Q: The target is a bacterial AraC effector-binding domain-containing protein, with this sequence: MMRVEEIEEKTIYGITTRTKNTDEMNLATAKIGLIWQKFDETVDVDYKGRERVYGVYYNYESDANGEFDVLAGYETSNEKLESVKIEKGKYLVFNKTYKENNDDTRVQAIIETWGKIWEYFSNENSQYKRAYKTDFEYYKNSNEIEIYISIQ

The starting design is a 93-residue minibinder: MSRRRFLLQLKRAVYIFLGVARSAGDSYRVSVPDLNLTFVRERLNPGGPDPRYELSIVDEDGNELVRVEVDESEFNDYSSIVRLIVEKFEASQ

Folding the sequences together gives this model.
Amino acid sequence: MMRVEEIEEKTIYGITTRTKNTDEMNLATAKIGLIWQKFDETVDVDYKGRERVYGVYYNYESDANGEFDVLAGYETSNEKLESVKIEKGKYLVFNKTYKENNDDTRVQAIIETWGKIWEYFSNENSQYKRAYKTDFEYYKNSNEIEIYISIQ
Amino acid sequence: MSRRRFLLQLKRAVYIFLGVARSAGDSYRVSVPDLNLTFVRERLNPGGPDPRYELSIVDEDGNELVRVEVDESEFNDYSSIVRLIVEKFEASQ
């Protein structure tokens, strides 16, 4: 379901790239998967020690239809990685739970959740409007993701 | 890819297409090779008042799988248009 949260500033360390959604619809030009692969090869995330991974969308050229930066990372300081600050502010949070902990199920959950986000914000009568500051995916546990959308 | 994942990706692609097409002028098309589809928007009354558009999905052989006509207000109601396009796509299969 949806909820509104106030989020404090948080720094995420990881691998970043610049892309646009039309490039991400084509494997030949898609970059988001490549930064996740590079992040996974660079960092051994301590999930048992409660480290979690984030996908952070920032430096929007305009809105969802323009270019933006994406960082795949975690919250642990790492001098070999780039960083981004998740901006303090209000976020509309979309969550999805799933039964099987595997890559295919998790990818389906992410795609489905973004679809709901786009559906919600495409309605001109929606209560909230996107701010396009920082948006992020939070991989909360083995069976749940949350996507935080910055709102005005 | 599974049918469920295909339909989720189709819905995502339609949302992206509608957003980009809005600012692309009288004609816009984008190929989505992972789905083997091309999405097209054409303005039906260029230069006239009250814009109307044709939205279509074409397969790799050039067959038109979906065709809908919308005015500006309907085009900006993305949730309704996406639902209609996906329903027509499924009916074409």
């Amino acid at each position: 379901m949806m909820r509104v949260e106030e989020i404090e500033e948080k720094t995420i360390y990881g691998i970043t790239t610049r892309t646009k959604n039309t490039d991400e619809m084509n494997l030949a030009t898609a970059k988001i998967g490549l930064i996740w692969q590079k992040f996974d090869e660079t960092v051994d995330v301590d999930y048992k020690g409660r480290e979690r991974v984030y996908g952070v969308y920032y430096n929007y050229e305009s809105d969802a239809n323009g270019e933006f930066d994406v960082l795949a990372g975690y919250e642990t300081s790492n001098e070999k990685l780039e960083s981004v600050k998740i901006e303090k502010g209000k976020y509309l949070v979309f969550n999805k739970t799933y039964k099987e902990n595997n890559d295919d199920t998790r990818v389906q959950a992410i795609i489905e959740t973004w679809g709901k986000i786009w559906e919600y914000f495409s309605n001109e009568n929606s209560q909230y409007k996107r701010a396009y500051k920082t948006d992020f995916e939070y991989y909360k546990n083995s069976n749940e993701i949350e996507i935080y959308i910055s709102i005005q | 890819m599974s049918r469920r994942r295909f339909l989720l990706q189709l819905k995502r692609a339609v949302y992206i297409f509608l957003g980009v097409a809005r600012s692309a002028g009288d004609s816009y098309r984008v190929s989505v090779p992972d789905l083997n589809l091309t999405f097209v928007r054409e303005r039906l009354n260029p230069g006239g008042p009250d814009p109307r558009y044709e939205l279509s999905i074409v397969d790799e052989d050039g067959n038109e799988l979906v065709r809908v006509e919308v005015d500006e207000s309907e085009f900006n109601d993305y949730s309704s248009i996406v639902r209609l396009i996906v329903e027509k796509f499924e009916a074409s299969q």

Where do they meet?

A: The site includes target N21 to L27, N65, and a largely helical stretch from N102 to S122. The binder faces it with its first helix, its first strand and the following loop, and part of its third helix. All structures and binding outcomes here are computed, not measured.

Q: Will the target be bound less tightly after the binder replacement D34P?

A: Yes, less tightly, according to the prediction. D34 sits in the loop after the first strand and rests against target L27. With proline, the binder cannot be placed with confidence. Proline restricts the backbone and has no polar side chain, either of which might unsettle this loop. The starting design remains the template, the best design so far and the basis for the next variant.

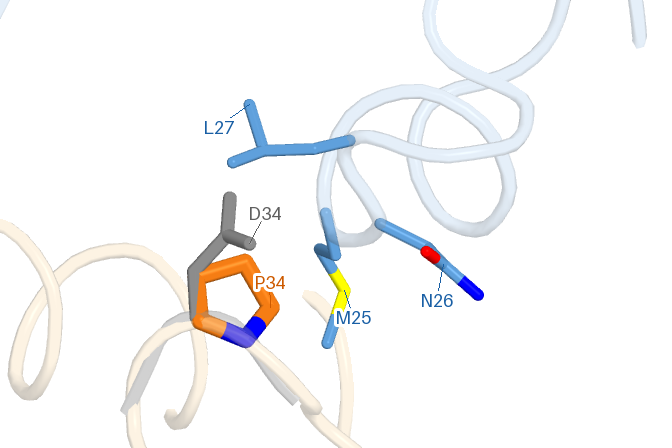
D34P near target M25, N26 and L27, with the old side chain gray, the new one orange and target residues blue. In every panel, a dashed line is a polar contact in that particular model; the text counts only contacts that most of the models share.

Q: Would D34V leave the binder binding any differently from the template?

A: Yes, it is predicted to bind more weakly. Valine might seem a natural neighbor for target L27, yet the binding position again becomes uncertain. Proline and valine both lack side-chain hydrogen bonding, which suggests that this spot needs a polar group.

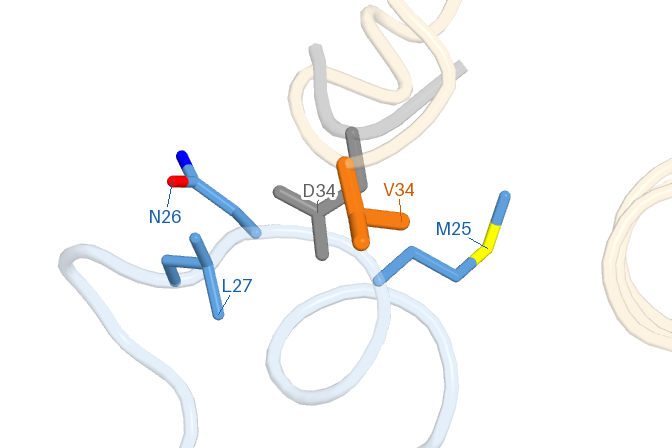
D34V near target M25, N26 and L27.

Q: Does R5V leave binding intact?

A: Yes, predicted binding is essentially untouched. R5, in the first helix, forms a salt bridge with target D104 and leans on V107, whereas valine makes no lasting contact. The binder shifts, giving up contacts that include those of R4 and L8 with target E112. In exchange, R12 reaches target I111, Y15 meets G115, and R22 hydrogen-bonds to the S122 backbone. These gains may offset the losses. The template keeps R5.

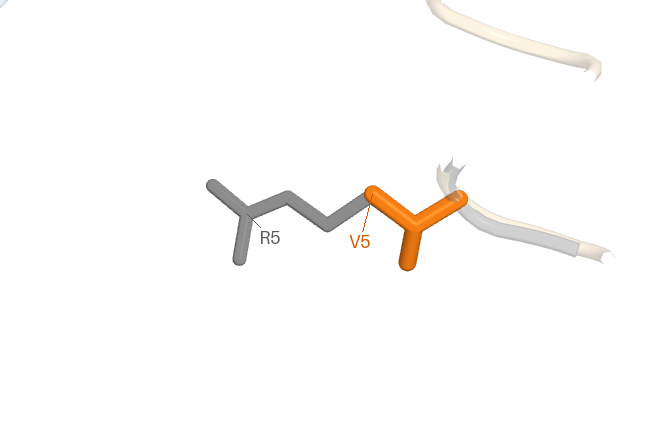
R5V, with the old binder laid onto the new pose and no target residue close enough to draw.

Q: Does L8D compromise recognition of the target?

A: Yes, modelled recognition is compromised. L8, in the first helix, lies against target Q108 and E112, and the aspartate variant yields no reliable arrangement of the complex. The likely trouble is that a short, negative side chain replaces nonpolar packing beside a target glutamate.

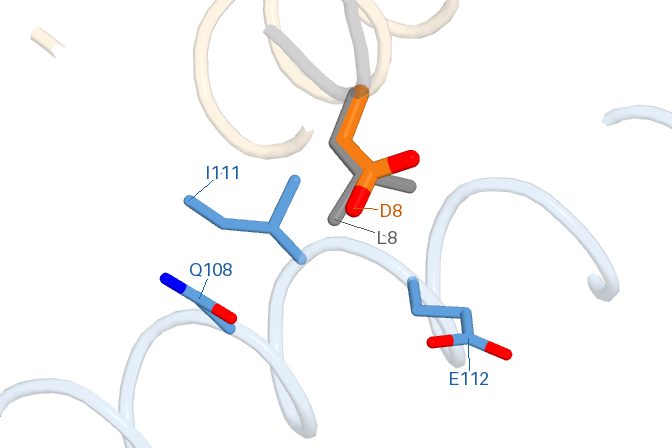
L8D near target Q108, I111 and E112, with the variant laid onto the earlier design's pose.

Q: Does the Y15W variant still hold onto the target as well as before?

A: Yes, it is expected to hold just as well. Y15, in the first helix, contacts target W118 and E119, while tryptophan settles on G115 as the binder moves. Binder R12, R22 and S23 gain contacts, and R4, R5 and L8 lose some. Either aromatic ring seems acceptable, and the template keeps tyrosine.

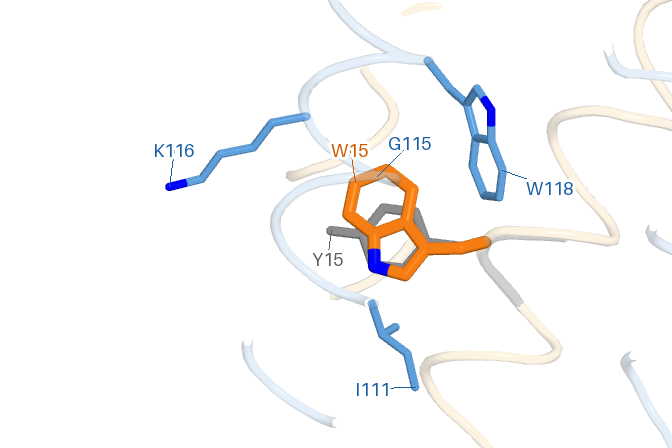
Y15W near target I111, G115, K116 and W118, with the old binder laid onto the new pose.

Q: Is the S79R variant a poorer binder than the template?

A: No, it is predicted to be equivalent. S79, in the third helix, only grazes target E119 and S122. Arginine lies against E119 but forms no salt bridge, which may be why the opposite charges bring no benefit. It is not carried forward.

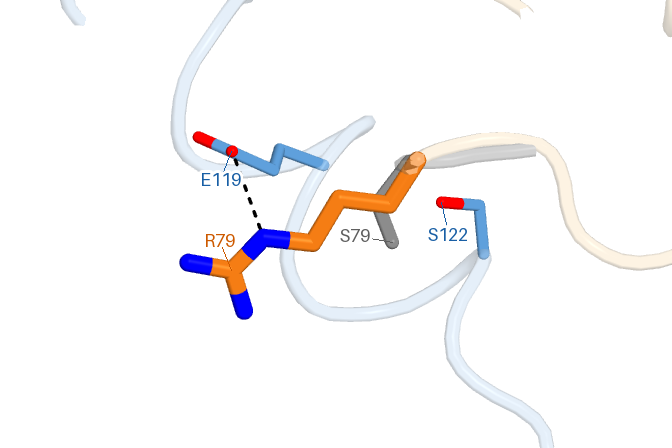
S79R near target E119 and S122.

Q: Will the target be bound less tightly after S79T?

A: No, the prediction is for tighter binding. Threonine turns serine's glancing contact into a hydrogen bond with target E119, perhaps because its branched side chain holds the hydroxyl in place. The binder also shifts: R12 meets target I111, Y15 meets G115 and S23 hydrogen-bonds to N65, while R4 and L8 leave E112 and R5 leaves V107. A similar shift brings no gain with Y15W, so the bond to E119 is the likelier cause. This variant becomes the template.

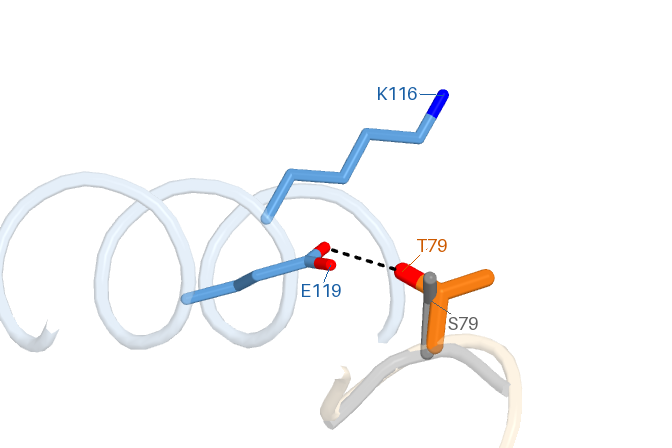
S79T near target K116 and E119, with the old binder laid onto the new pose.

Q: Would Y78Q make the binder bind any differently from this template?

A: Yes, computed binding is weaker. Y78, in the third helix, now lies across target W118 and E119. With glutamine, it is unclear where the binder sits. A flexible, polar side chain probably cannot substitute for the broad ring against the target's tryptophan.

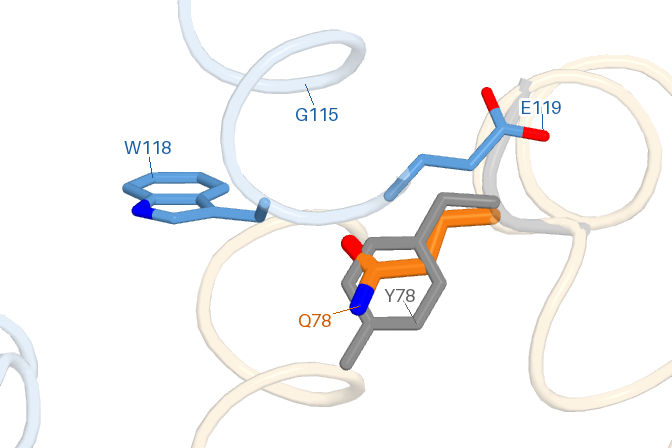
Y78Q near target G115, W118 and E119, with the variant laid onto the earlier design's pose.

Q: Does V32R leave binding intact?

A: No, it severely impairs predicted binding. V32, on the first strand, nestles against target M25, and no dependable pose emerges with arginine. A long, charged side chain presumably disrupts this compact hydrophobic contact, and it could also disturb the binder's own fold.

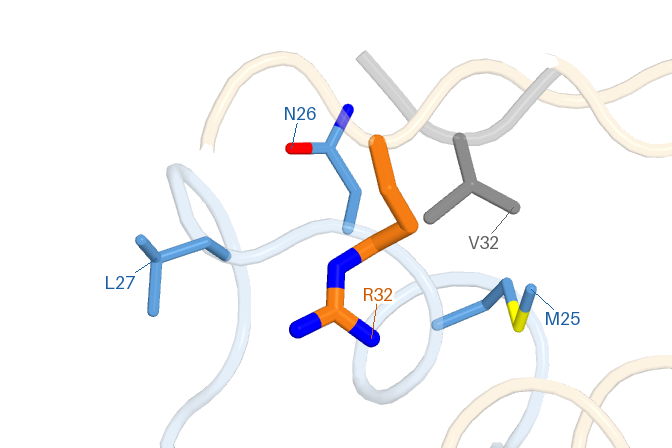
V32R near target M25, N26 and L27.

Q: Does R4I compromise recognition of the target?

A: Yes, recognition is predicted to suffer. In this template R4, early in the first helix, only brushes target D104, and isoleucine does the same, so the contacts do not explain the loss. A positive charge might help at a distance on this acidic part of the target.

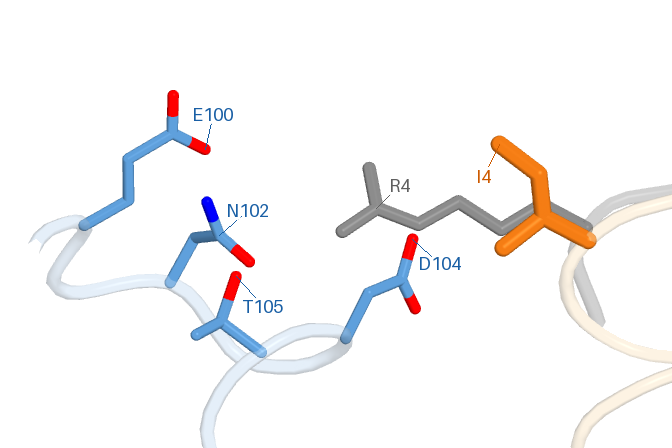
R4I near target E100, N102, D104 and T105.

Q: Does the L8V variant hold onto the target as well as the template?

A: No, it is expected to hold less well. Leucine rests on target Q108, and valine touches I111 as well, so the contacts alone do not account for the result. Valine is shorter and less favorable in a helix, and may fit less snugly.

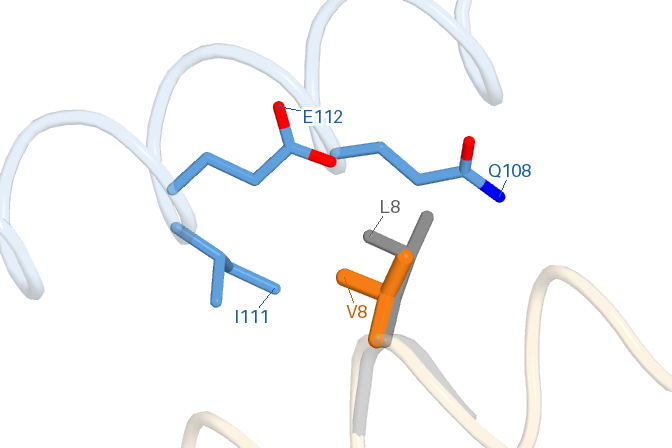
L8V near target Q108, I111 and E112, with the old binder laid onto the new pose.

Q: Is the K11S variant a poorer binder than the template?

A: Yes, it is modelled as a poorer binder. K11, in the first helix, pairs with target E119 in the starting design and with E112 in the present template. Serine makes no persistent contact. It has neither the reach nor the charge for that salt bridge, which probably explains the loss.

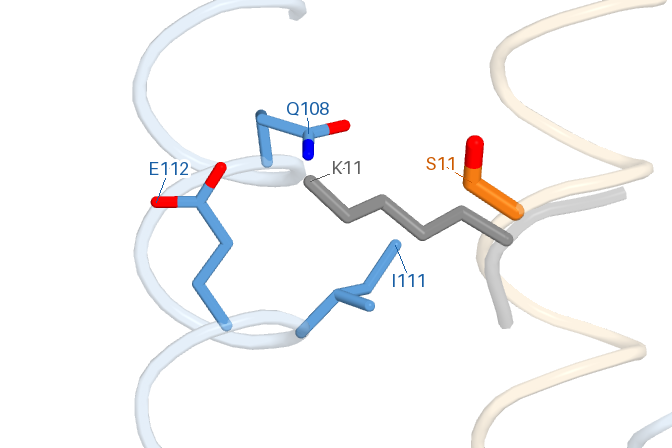
K11S near target Q108, I111 and E112.

Q: Will the target be bound less tightly after Y78S?

A: Yes, less tightly in the prediction. Where tyrosine covers target W118 and E119, serine merely skims G115 and E119. Binder Y15 also loses W118, and R5 loses its salt bridge to target D104, although R12 gains one with E24. Together with Y78Q, this suggests that the ring matters, and that it may also help seat Y15.

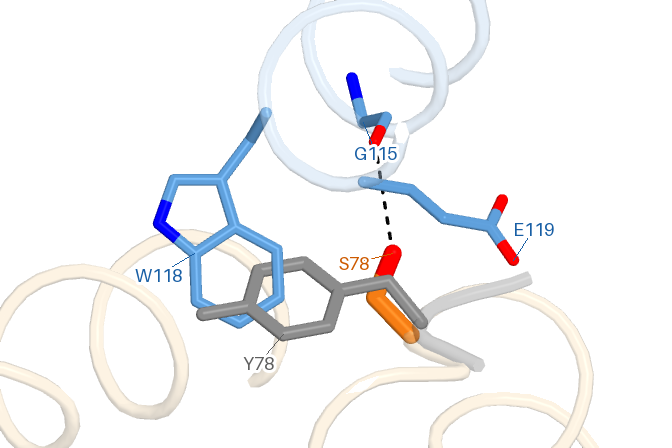
Y78S near target G115, W118 and E119.

Q: Would L8F leave the binder binding any differently from the template?

A: Yes, it is expected to bind more weakly. Phenylalanine contacts target V107 in place of Q108. Binder Y15 leaves target W118 for E112, and Y78 picks up G115. With aspartate, valine and phenylalanine all faring worse, position 8 appears to depend on leucine's size and shape as well as its nonpolar character.

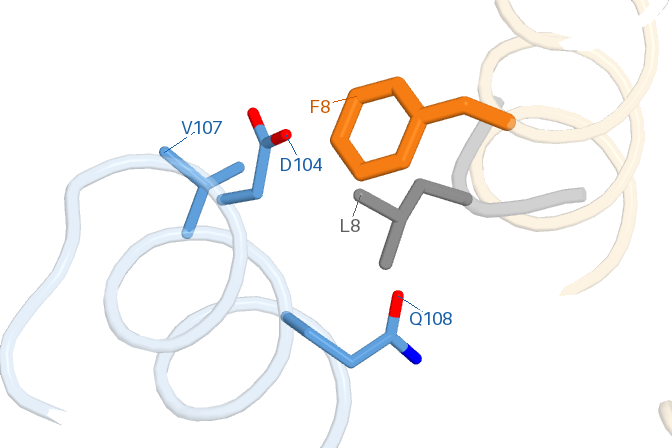
L8F near target D104, V107 and Q108.

Q: Does D77S leave binding intact?

A: Yes, and it improves predicted binding. D77, in the loop before the third helix, puts a negative charge close to target E119. Serine removes that charge and hydrogen-bonds to the glutamate, plausibly turning repulsion into attraction. The backbone of binder Y78 also bonds to E119, and K11 gains contact with target I111. The template now carries S79T and D77S.

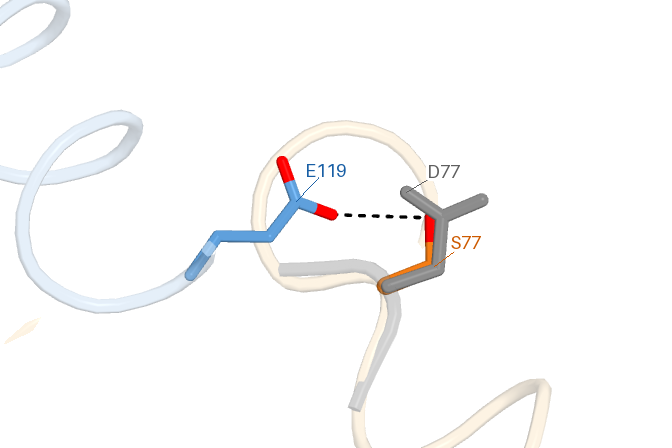
D77S near target E119.

Q: Does D34S compromise recognition of the target?

A: No, computed recognition improves. In this template, D34 touches target N26 and L27, with a backbone hydrogen bond to N26 and a bond to the L27 backbone. Serine keeps these bonds and adds a side-chain hydrogen bond to N26. Binder V32 now also contacts N26, and R4 bonds to target T105. Given the earlier proline and valine results, this loop seems to suit a small side chain that can hydrogen-bond. D34S joins the template.

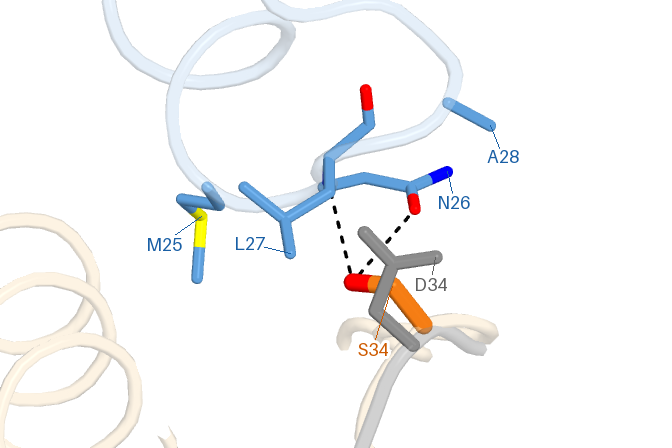
D34S near target M25, N26, L27 and A28.

Q: Does the Q9H variant still hold onto the target as well as before?

A: Yes, just as well by prediction. Q9, in the first helix, hardly reaches target L27. Histidine lies against it and hydrogen-bonds to the M25 backbone, and binder F39 also meets M25. Why the added contacts bring no clear gain is not evident. The template keeps glutamine.

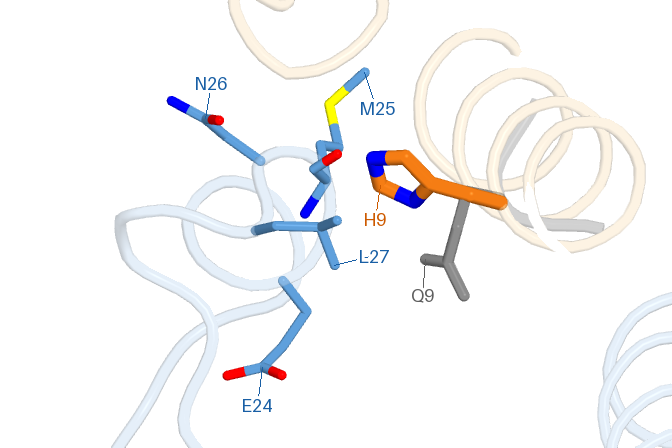
Q9H near target E24, M25, N26 and L27.

Q: Is the G19F variant a poorer binder than the template?

A: Yes, it is predicted to be poorer. G19, in the first helix, makes only faint contact with target N65, while phenylalanine presses on A64 and W118. At the start of that helix, R4 trades its hydrogen bond to target T105 for a salt bridge with D104. The bulky ring may keep the helix from seating as well, despite its new contacts.

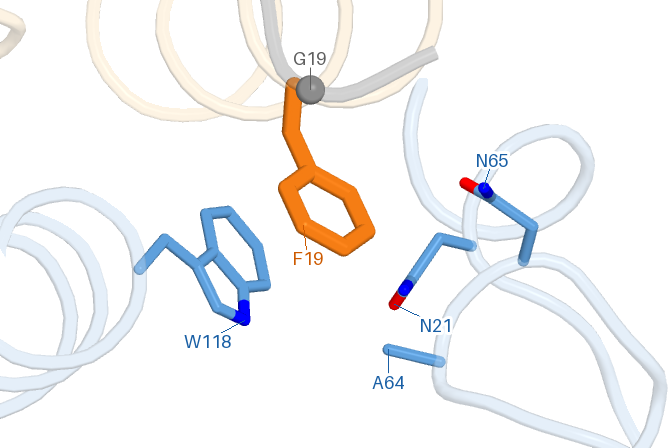
G19F near target N21, A64, N65 and W118.

Q: Which design is best overall?

A: The template carrying S79T, D77S and D34S. It has a confidently modelled interface and is predicted to bind far better than the starting design. Its sequence is: MSRRRFLLQLKRAVYIFLGVARSAGDSYRVSVPSLNLTFVRERLNPGGPDPRYELSIVDEDGNELVRVEVDESEFNSYTSIVRLIVEKFEASQ

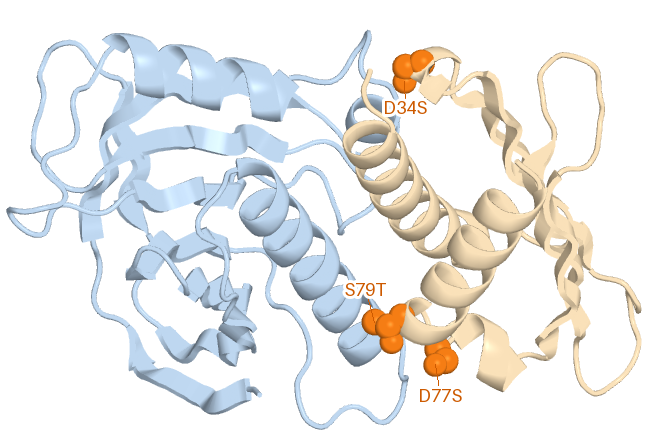
The final complex, with the target pale blue, the binder pale orange and the side chains that differ from the start as orange spheres.

Q: What does this target want from a binder?

A: Along the binder's first helix, the predictions favor arginine at 4, leucine at 8 against target Q108, and lysine at 11 to pair with E112. Position 15 takes tyrosine or tryptophan near target G115, and glycine is preferred to a bulky ring at 19. Positions 5 and 9 tolerate the replacements tried. Binder I16 and V30 also contact target M25, though neither is tested.

Elsewhere, the predictions favor compact, nonpolar valine at 32 against target M25 and tyrosine at 78 against W118. The predicted gains all come from small hydroxyl-bearing side chains: serine at 34 for target N26 and the L27 backbone, and serine at 77 and threonine at 79 beside E119.

They argue against a negative charge beside target E112 or E119, proline or valine at binder position 34, resizing L8, shortening K11, removing the ring at 78 and, above all, placing a long, charged side chain at 32.